Designing a minibinder for the ACT domain of Mycobacterium tuberculosis aspartokinase

A cysteine is the landmark of this site on the aspartokinase ACT domain, sitting near the end of a beta strand that leads into a helix.

Target sequence: LIGAGMRSHPGVTATFCEALAAVGVNIELISTSEIRISVLCRDTELDKAVVALHEAFGLGGDEEATVYAGTGR

Starting binder, 93 residues: GKRASLINLIEANGNLIIVDSIGNHFTIYILNEGIVIDVDVDSNDPEEIKKAIIKALEEKGYRGVEVEVERYVDEDDEDYYIYEPTIRLPPSQ

Predicted complex (target, then binder):
Amino acid sequence: LIGAGMRSHPGVTATFCEALAAVGVNIELISTSEIRISVLCRDTELDKAVVALHEAFGLGGDEEATVYAGTGR
Amino acid sequence: GKRASLINLIEANGNLIIVDSIGNHFTIYILNEGIVIDVDVDSNDPEEIKKAIIKALEEKGYRGVEVEVERYVDEDDEDYYIYEPTIRLPPSQ
């Protein structure tokens, strides 16, 4: 049986993984630890993944307009 | 042909953070605060990347920020680095 990083916070981890799966993002690599889970996806799918994560985690604030601090994409 | 981006989810000290990383470009989403921070670092040095992320968080008013940056290299593509930042903000009081 593989190591169990998923046991520490199963609701958060499941939400993260389910949100990414729901938008069909191609996940190429997963790394986990007690406080961190990391995935790789294609850079062209990143915006879609982020939107899905915002919706899944309830980031419903109207905190930021699309004002970027002088950086390109 | 596109490079892989890294998305990591960090839960520590009551904070929930997502960081996406493409090369030297990092977008930090502090989900419990609804804050988005873009950081673009013109360096392949993990220490410079760490410093840039800390500075960006301090500009948003965070103090006591801890950042560690791990670098991964694909043995079959030694010119490609993936940076994995881990960010810890102090507990909210």

The binder's first strand pairs with the target backbone from I35 to C41. Below, residues belong to the binder unless marked as the target's. All structures and binding changes here are computed, not measured.

1. S5->A/L6->M/A12->D changes the first strand, where S5 hydrogen-bonds to target C41, L6 rests on target S38 and L40, and A12 grazes target I35. When you put these in, predicted affinity rises sharply. A5 keeps the backbone pairing and packs against target D43 and L46, M6 stays on target L40, and D12 settles against target I35. Closer packing may explain the gain, though no single mutation can be credited. This becomes the working design.

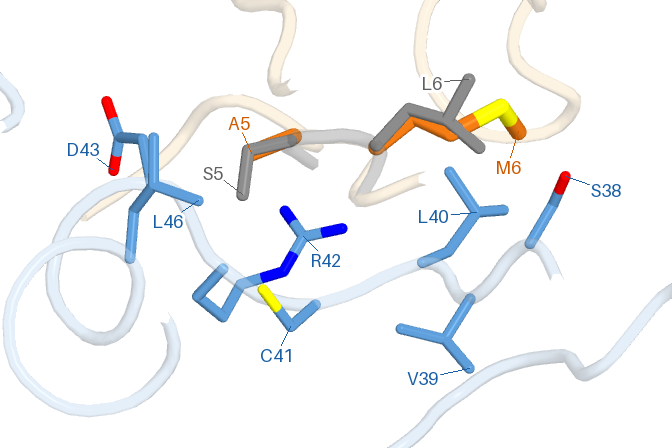
S5->A and L6->M near target L40, C41, D43 and L46, with old side chains gray, new ones orange and target residues blue. Throughout, dashed lines are the polar contacts of just the one model drawn; a bond that most other predictions lack is treated as absent in the text.

2. R3->E reverses a loop charge that forms a salt bridge with target D43. Modified this way, the binder holds steady in predicted affinity. The bridge goes but the backbone hydrogen bond stays, suggesting the charge pair is dispensable. R3 is retained.

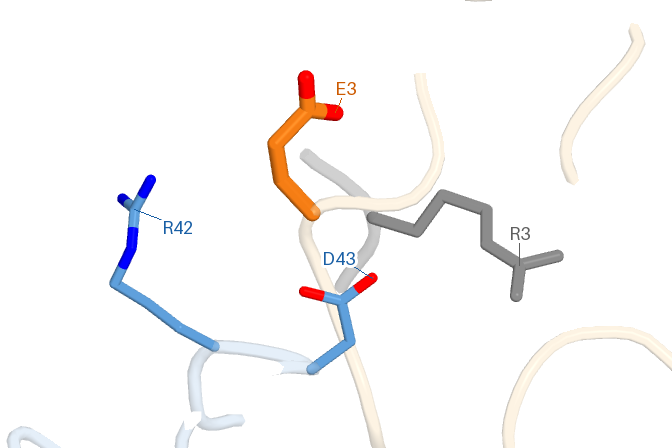
R3->E beside target R42 and D43.

3. A5->W/L9->D/Q93->S replaces A5, against target D43 and L46; L9, among target F16, I37 and F57; and Q93, which has no steady contact. The predicted verdict: strongly destabilizing for binding. No reliable pose emerges, and the mutant is dropped. A buried charge at 9 or crowding at 5 could be responsible.

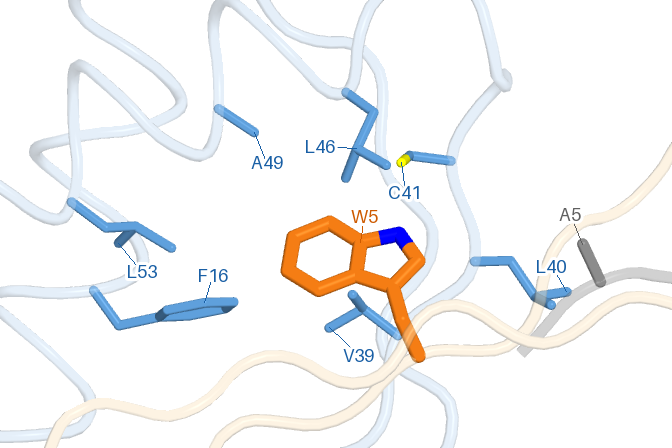
A5->W near target F16, V39 and L46, with the old binder laid onto the new pose.

4. L9->F/K51->E/R88->D alters that same leucine, K51 away from the interface, and R88 on target I35. With these, the binder is predicted to grip worse, so they are discarded. F9 adds target M6 to its neighbors, while D88 loses contact. The ring may fit poorly, or the arginine may be missed.

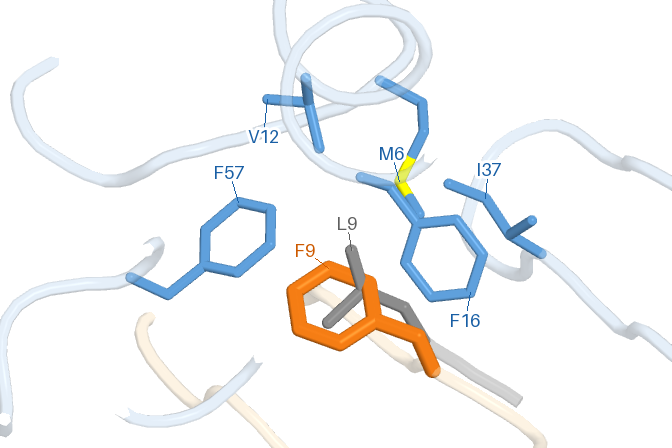
L9->F among target M6, F16, I37 and F57.

5. G1->S/R3->V/E11->T changes residues that bond to target T44, D43 and the S8 and H9 pair, respectively. When you put these in, predicted affinity holds. S1 hydrogen-bonds to target D43, and V3 and T11 keep their backbone pairing, so the lost side-chain bonds seem to matter little. The working design stays.

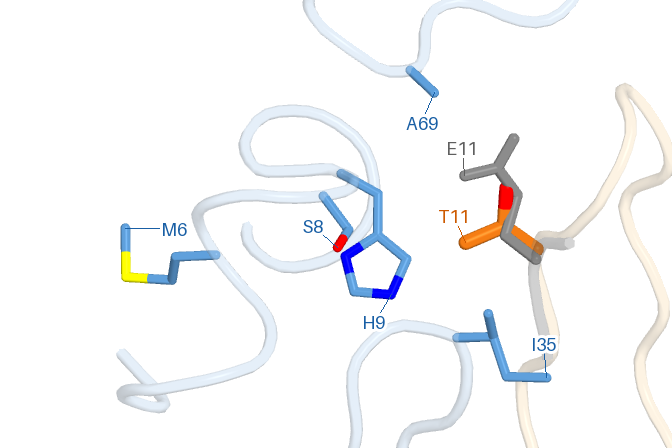
E11->T near target S8, H9 and I35.

6. K2->R/D45->S/K50->A changes K2, whose backbone bonds to target R42, and two residues off the interface. The modified binder's predicted affinity is about the same. R2 makes the same bond, which needs no particular side chain. Nothing is carried forward.

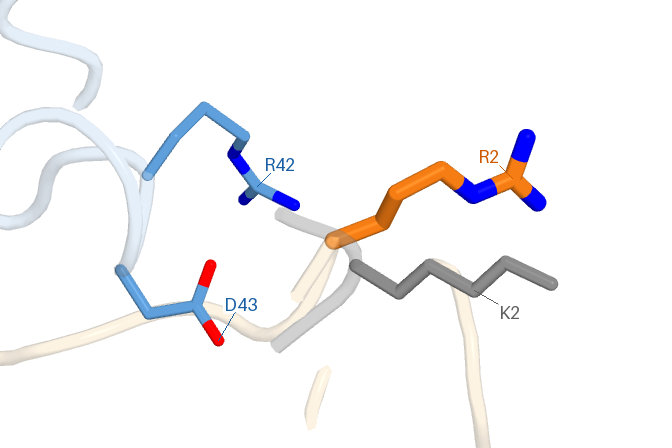
K2->R beside target R42 and D43.

7. I7->V/L9->F/Y72->F trims I7, which touches target V39, C41 and L46, enlarges L9 beside target F16, and alters the noncontacting Y72. The computed verdict: destabilizing for binding. V7 loses packing against target V39 and C41, and F9 trades packing on target I37 for V12. Both mutants carrying F9 fare worse, hinting that leucine fits better, though neither isolates it. The set is dropped.

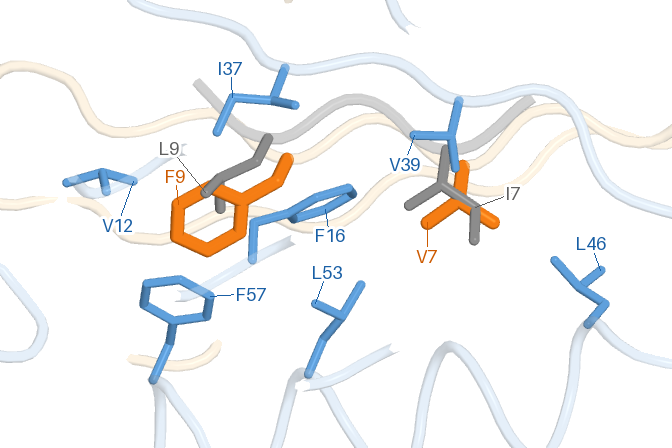
I7->V and L9->F among target V12, F16, V39 and L46.

8. R3->H/Y29->H/E84->H replaces the salt-bridge partners of target D43 and R36, plus Y29 on target V50 and H54. With these, the modelled grip is about the same. H29 hydrogen-bonds to target H54, and H84 to target S31 and S38, perhaps offsetting the lost bridges. The working design is unchanged.

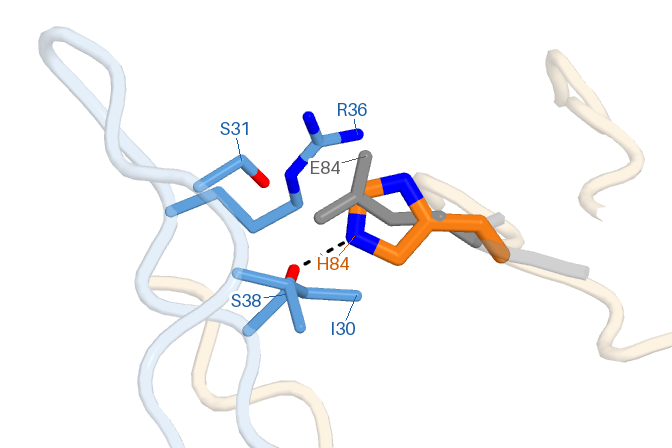
E84->H near target S31, R36 and S38.

9. D12->A/H25->R reverts the residue lying against target I35 and changes the noncontacting H25. When you put these in, predicted affinity falls. Neither new residue holds a contact, and I10 also leaves target I35. D12 may steady this end of the strand, although an effect of R25 cannot be excluded. Neither mutation is kept.

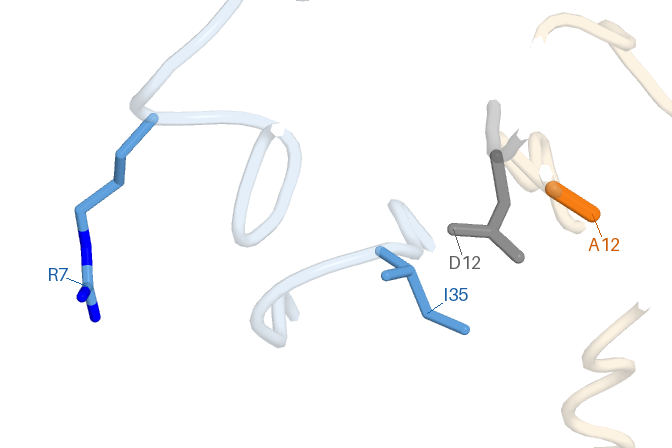
D12->A near target R7 and I35.

10. M6->I/N8->L/I82->L changes M6 and I82, both on target L40, and N8, which hydrogen-bonds to target S38. So modified, the binder loses predicted affinity. The pose shifts, with I6 taking the former contacts of I7, and L8 those of L9. A hydrophobic residue at 8 may encourage the strand to slip by one position. The mutant is set aside.

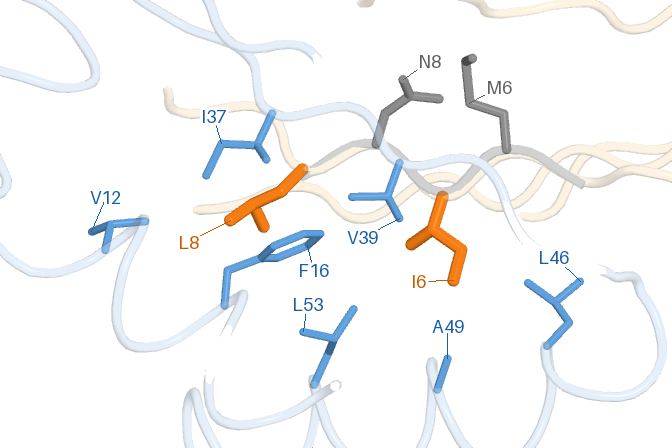
M6->I and N8->L near target F16, I37, V39 and L46.

11. G1->H/A4->H/L16->G replaces residues touching target T44, L40 and F57, respectively. The predicted verdict: neutral for binding. H4 gains hydrogen bonds to target E28 and R42, while H1 only brushes the target and G16 loses contact. Gains and losses may cancel, and the working design stands.

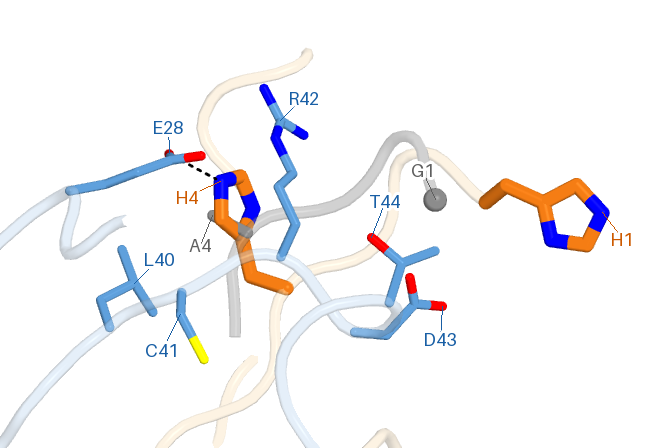
A4->H and G1->H near target E28, L40, R42 and T44.

12. L9->D/E11->G removes the leucine among target F16, I37 and F57 and the glutamate bonded to target S8 and H9. With these, the predicted grip is far worse, and no dependable pose remains. The likeliest cause is the cost of stripping water from aspartate in a hydrophobic pocket, though glycine may also loosen the strand. Both are discarded.

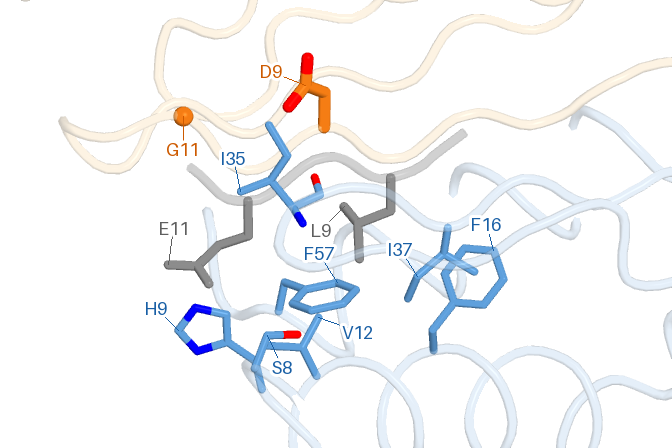
L9->D and E11->G near target H9, F16, I37 and F57.

13. A4->H/E11->M changes A4, on target L40, and that same glutamate beside target S8 and H9. When you put these in, predicted affinity rises. H4 again bonds to target E28 and R42, while M11 lies against target M6, H9 and V12. Histidine plausibly suits the charged end of the site and methionine the greasier end, but their shares are unresolved. This becomes the working design.

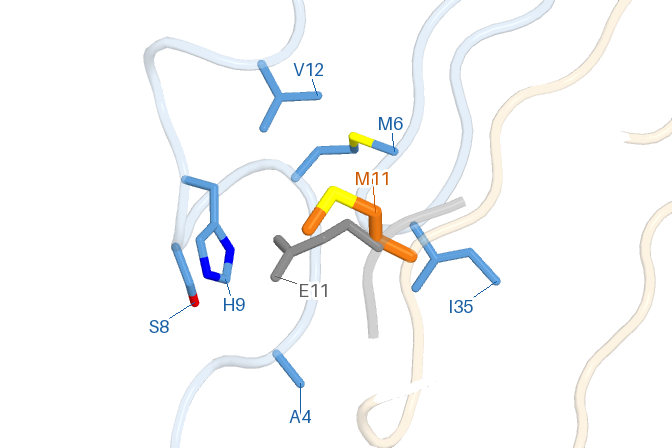
E11->M near target M6, H9, V12 and I35.

14. L9->D/T86->R changes the pocket leucine and T86, which hydrogen-bonds to target R36 from the sixth strand. With this modification, predicted affinity falls steeply. The binder cannot be placed reliably, as in every mutant carrying D9, which points to buried charge. R86 might also repel target R36. Neither is kept.

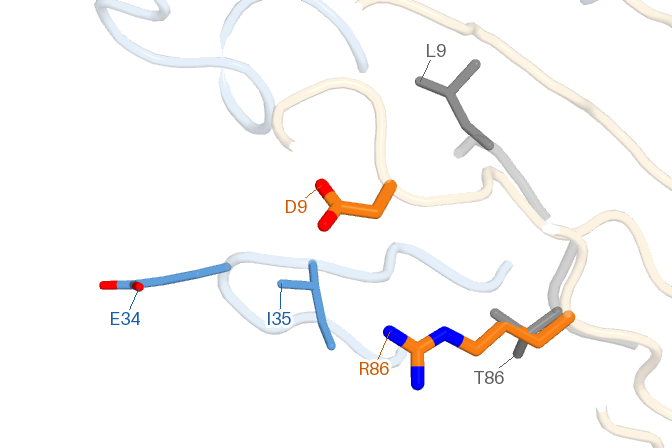
L9->D and T86->R, with target E34 and I35 drawn and the old binder laid onto the new pose.

15. I18->L/I22->R/I35->V changes second-strand residues I18, on target L53, and I22, on target D43 and L46, plus the binder's noncontacting I35. The computed verdict: slightly stabilizing for binding. L18 keeps its contact, and R22 still rests on target L46 while forming a salt bridge with target D47. That bridge may supply the small gain. All three are carried forward.

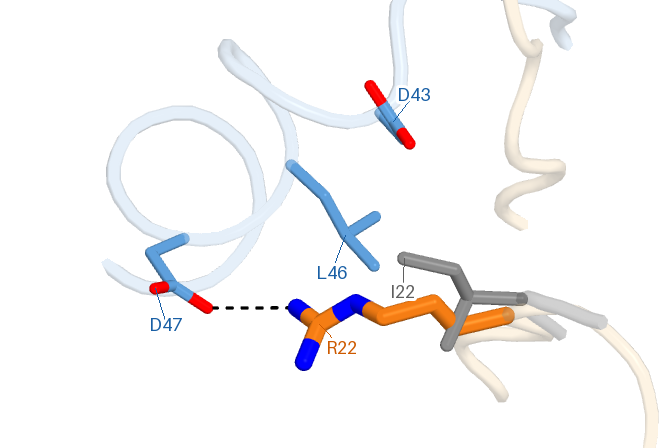
I22->R beside target D43, L46 and D47.

16. N8->T/D76->W/T86->W replaces the polar partners of target S38, R42 and R36, respectively. With these, the binder is expected to grip worse. T8 keeps its hydrogen bond, W76 lies against target E28 and R42, and W86 against target I35 and R36. Added bulk apparently does not repay the lost bonds to the target arginines. The set is dropped.

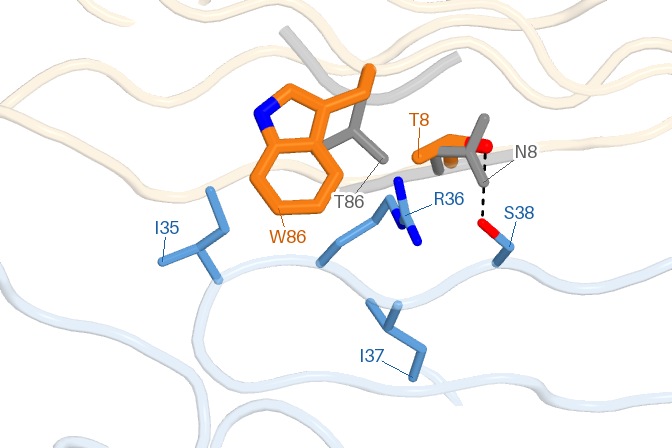
N8->T and T86->W near target I35, R36 and S38.

17. D20->A shortens a second-strand residue lying against target L46 and V50. When you put it in, predicted affinity rises. A20 touches only target L46, so the benefit probably comes from taking a charge off a hydrophobic helix face. It joins the working design.

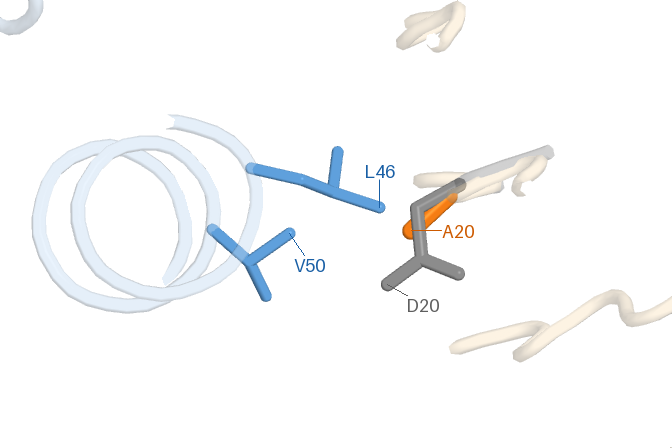
D20->A beside target L46 and V50.

18. G64->D alters a loop residue with no steady target contact. The modified binder holds steady in predicted affinity. D64 makes no contact either, presumably being too distant to matter, and is not adopted.

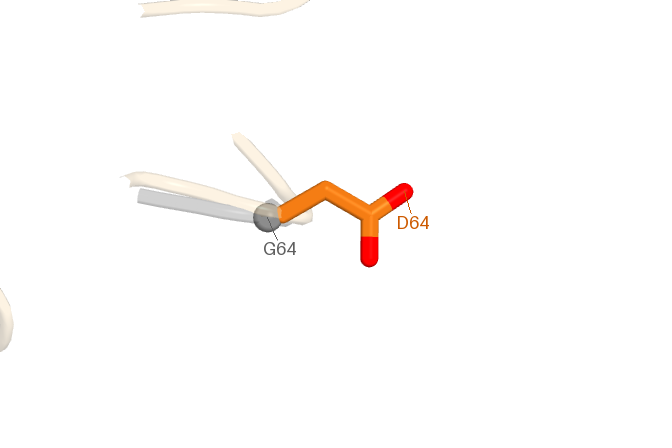
G64->D, with no target residue close enough to draw.

The best design overall is mutant 17, predicted to bind far better than the start: GKRHAMINLIMDNGNLILVASRGNHFTIYILNEGVVIDVDVDSNDPEEIKKAIIKALEEKGYRGVEVEVERYVDEDDEDYYIYEPTIRLPPSQ

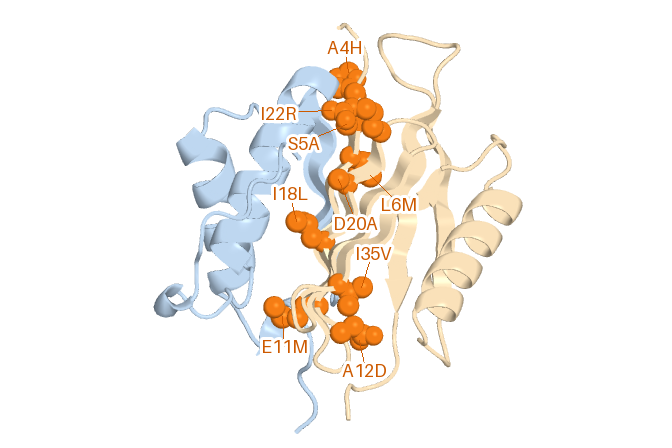
The final complex, with the target pale blue, the binder pale orange and side chains that differ from the start as orange spheres.

The predictions favor a binder strand whose positions 5, 7, 9 and 11 pair with the backbone of target C41, V39, I37 and I35. The favored side chains there are nonpolar: alanine at 5, isoleucine at 7, leucine at 9 against target F16 and F57, and methionine at 11. Along the target helix, they favor alanine over aspartate at 20 and an aliphatic residue at 18.

Around that core, the best models keep polar residues: H4 and D76 by target R42, N8 by target S38, D12 by target I35, R22 by target D47 and T86 by target R36. Most of these preferences rest on combined mutations, while positions 1 to 3 tolerate several substitutions. Above all, the predictions argue against aspartate at 9. More tentatively, avoid phenylalanine there, leucine at 8, and tryptophan at 5, 76 or 86.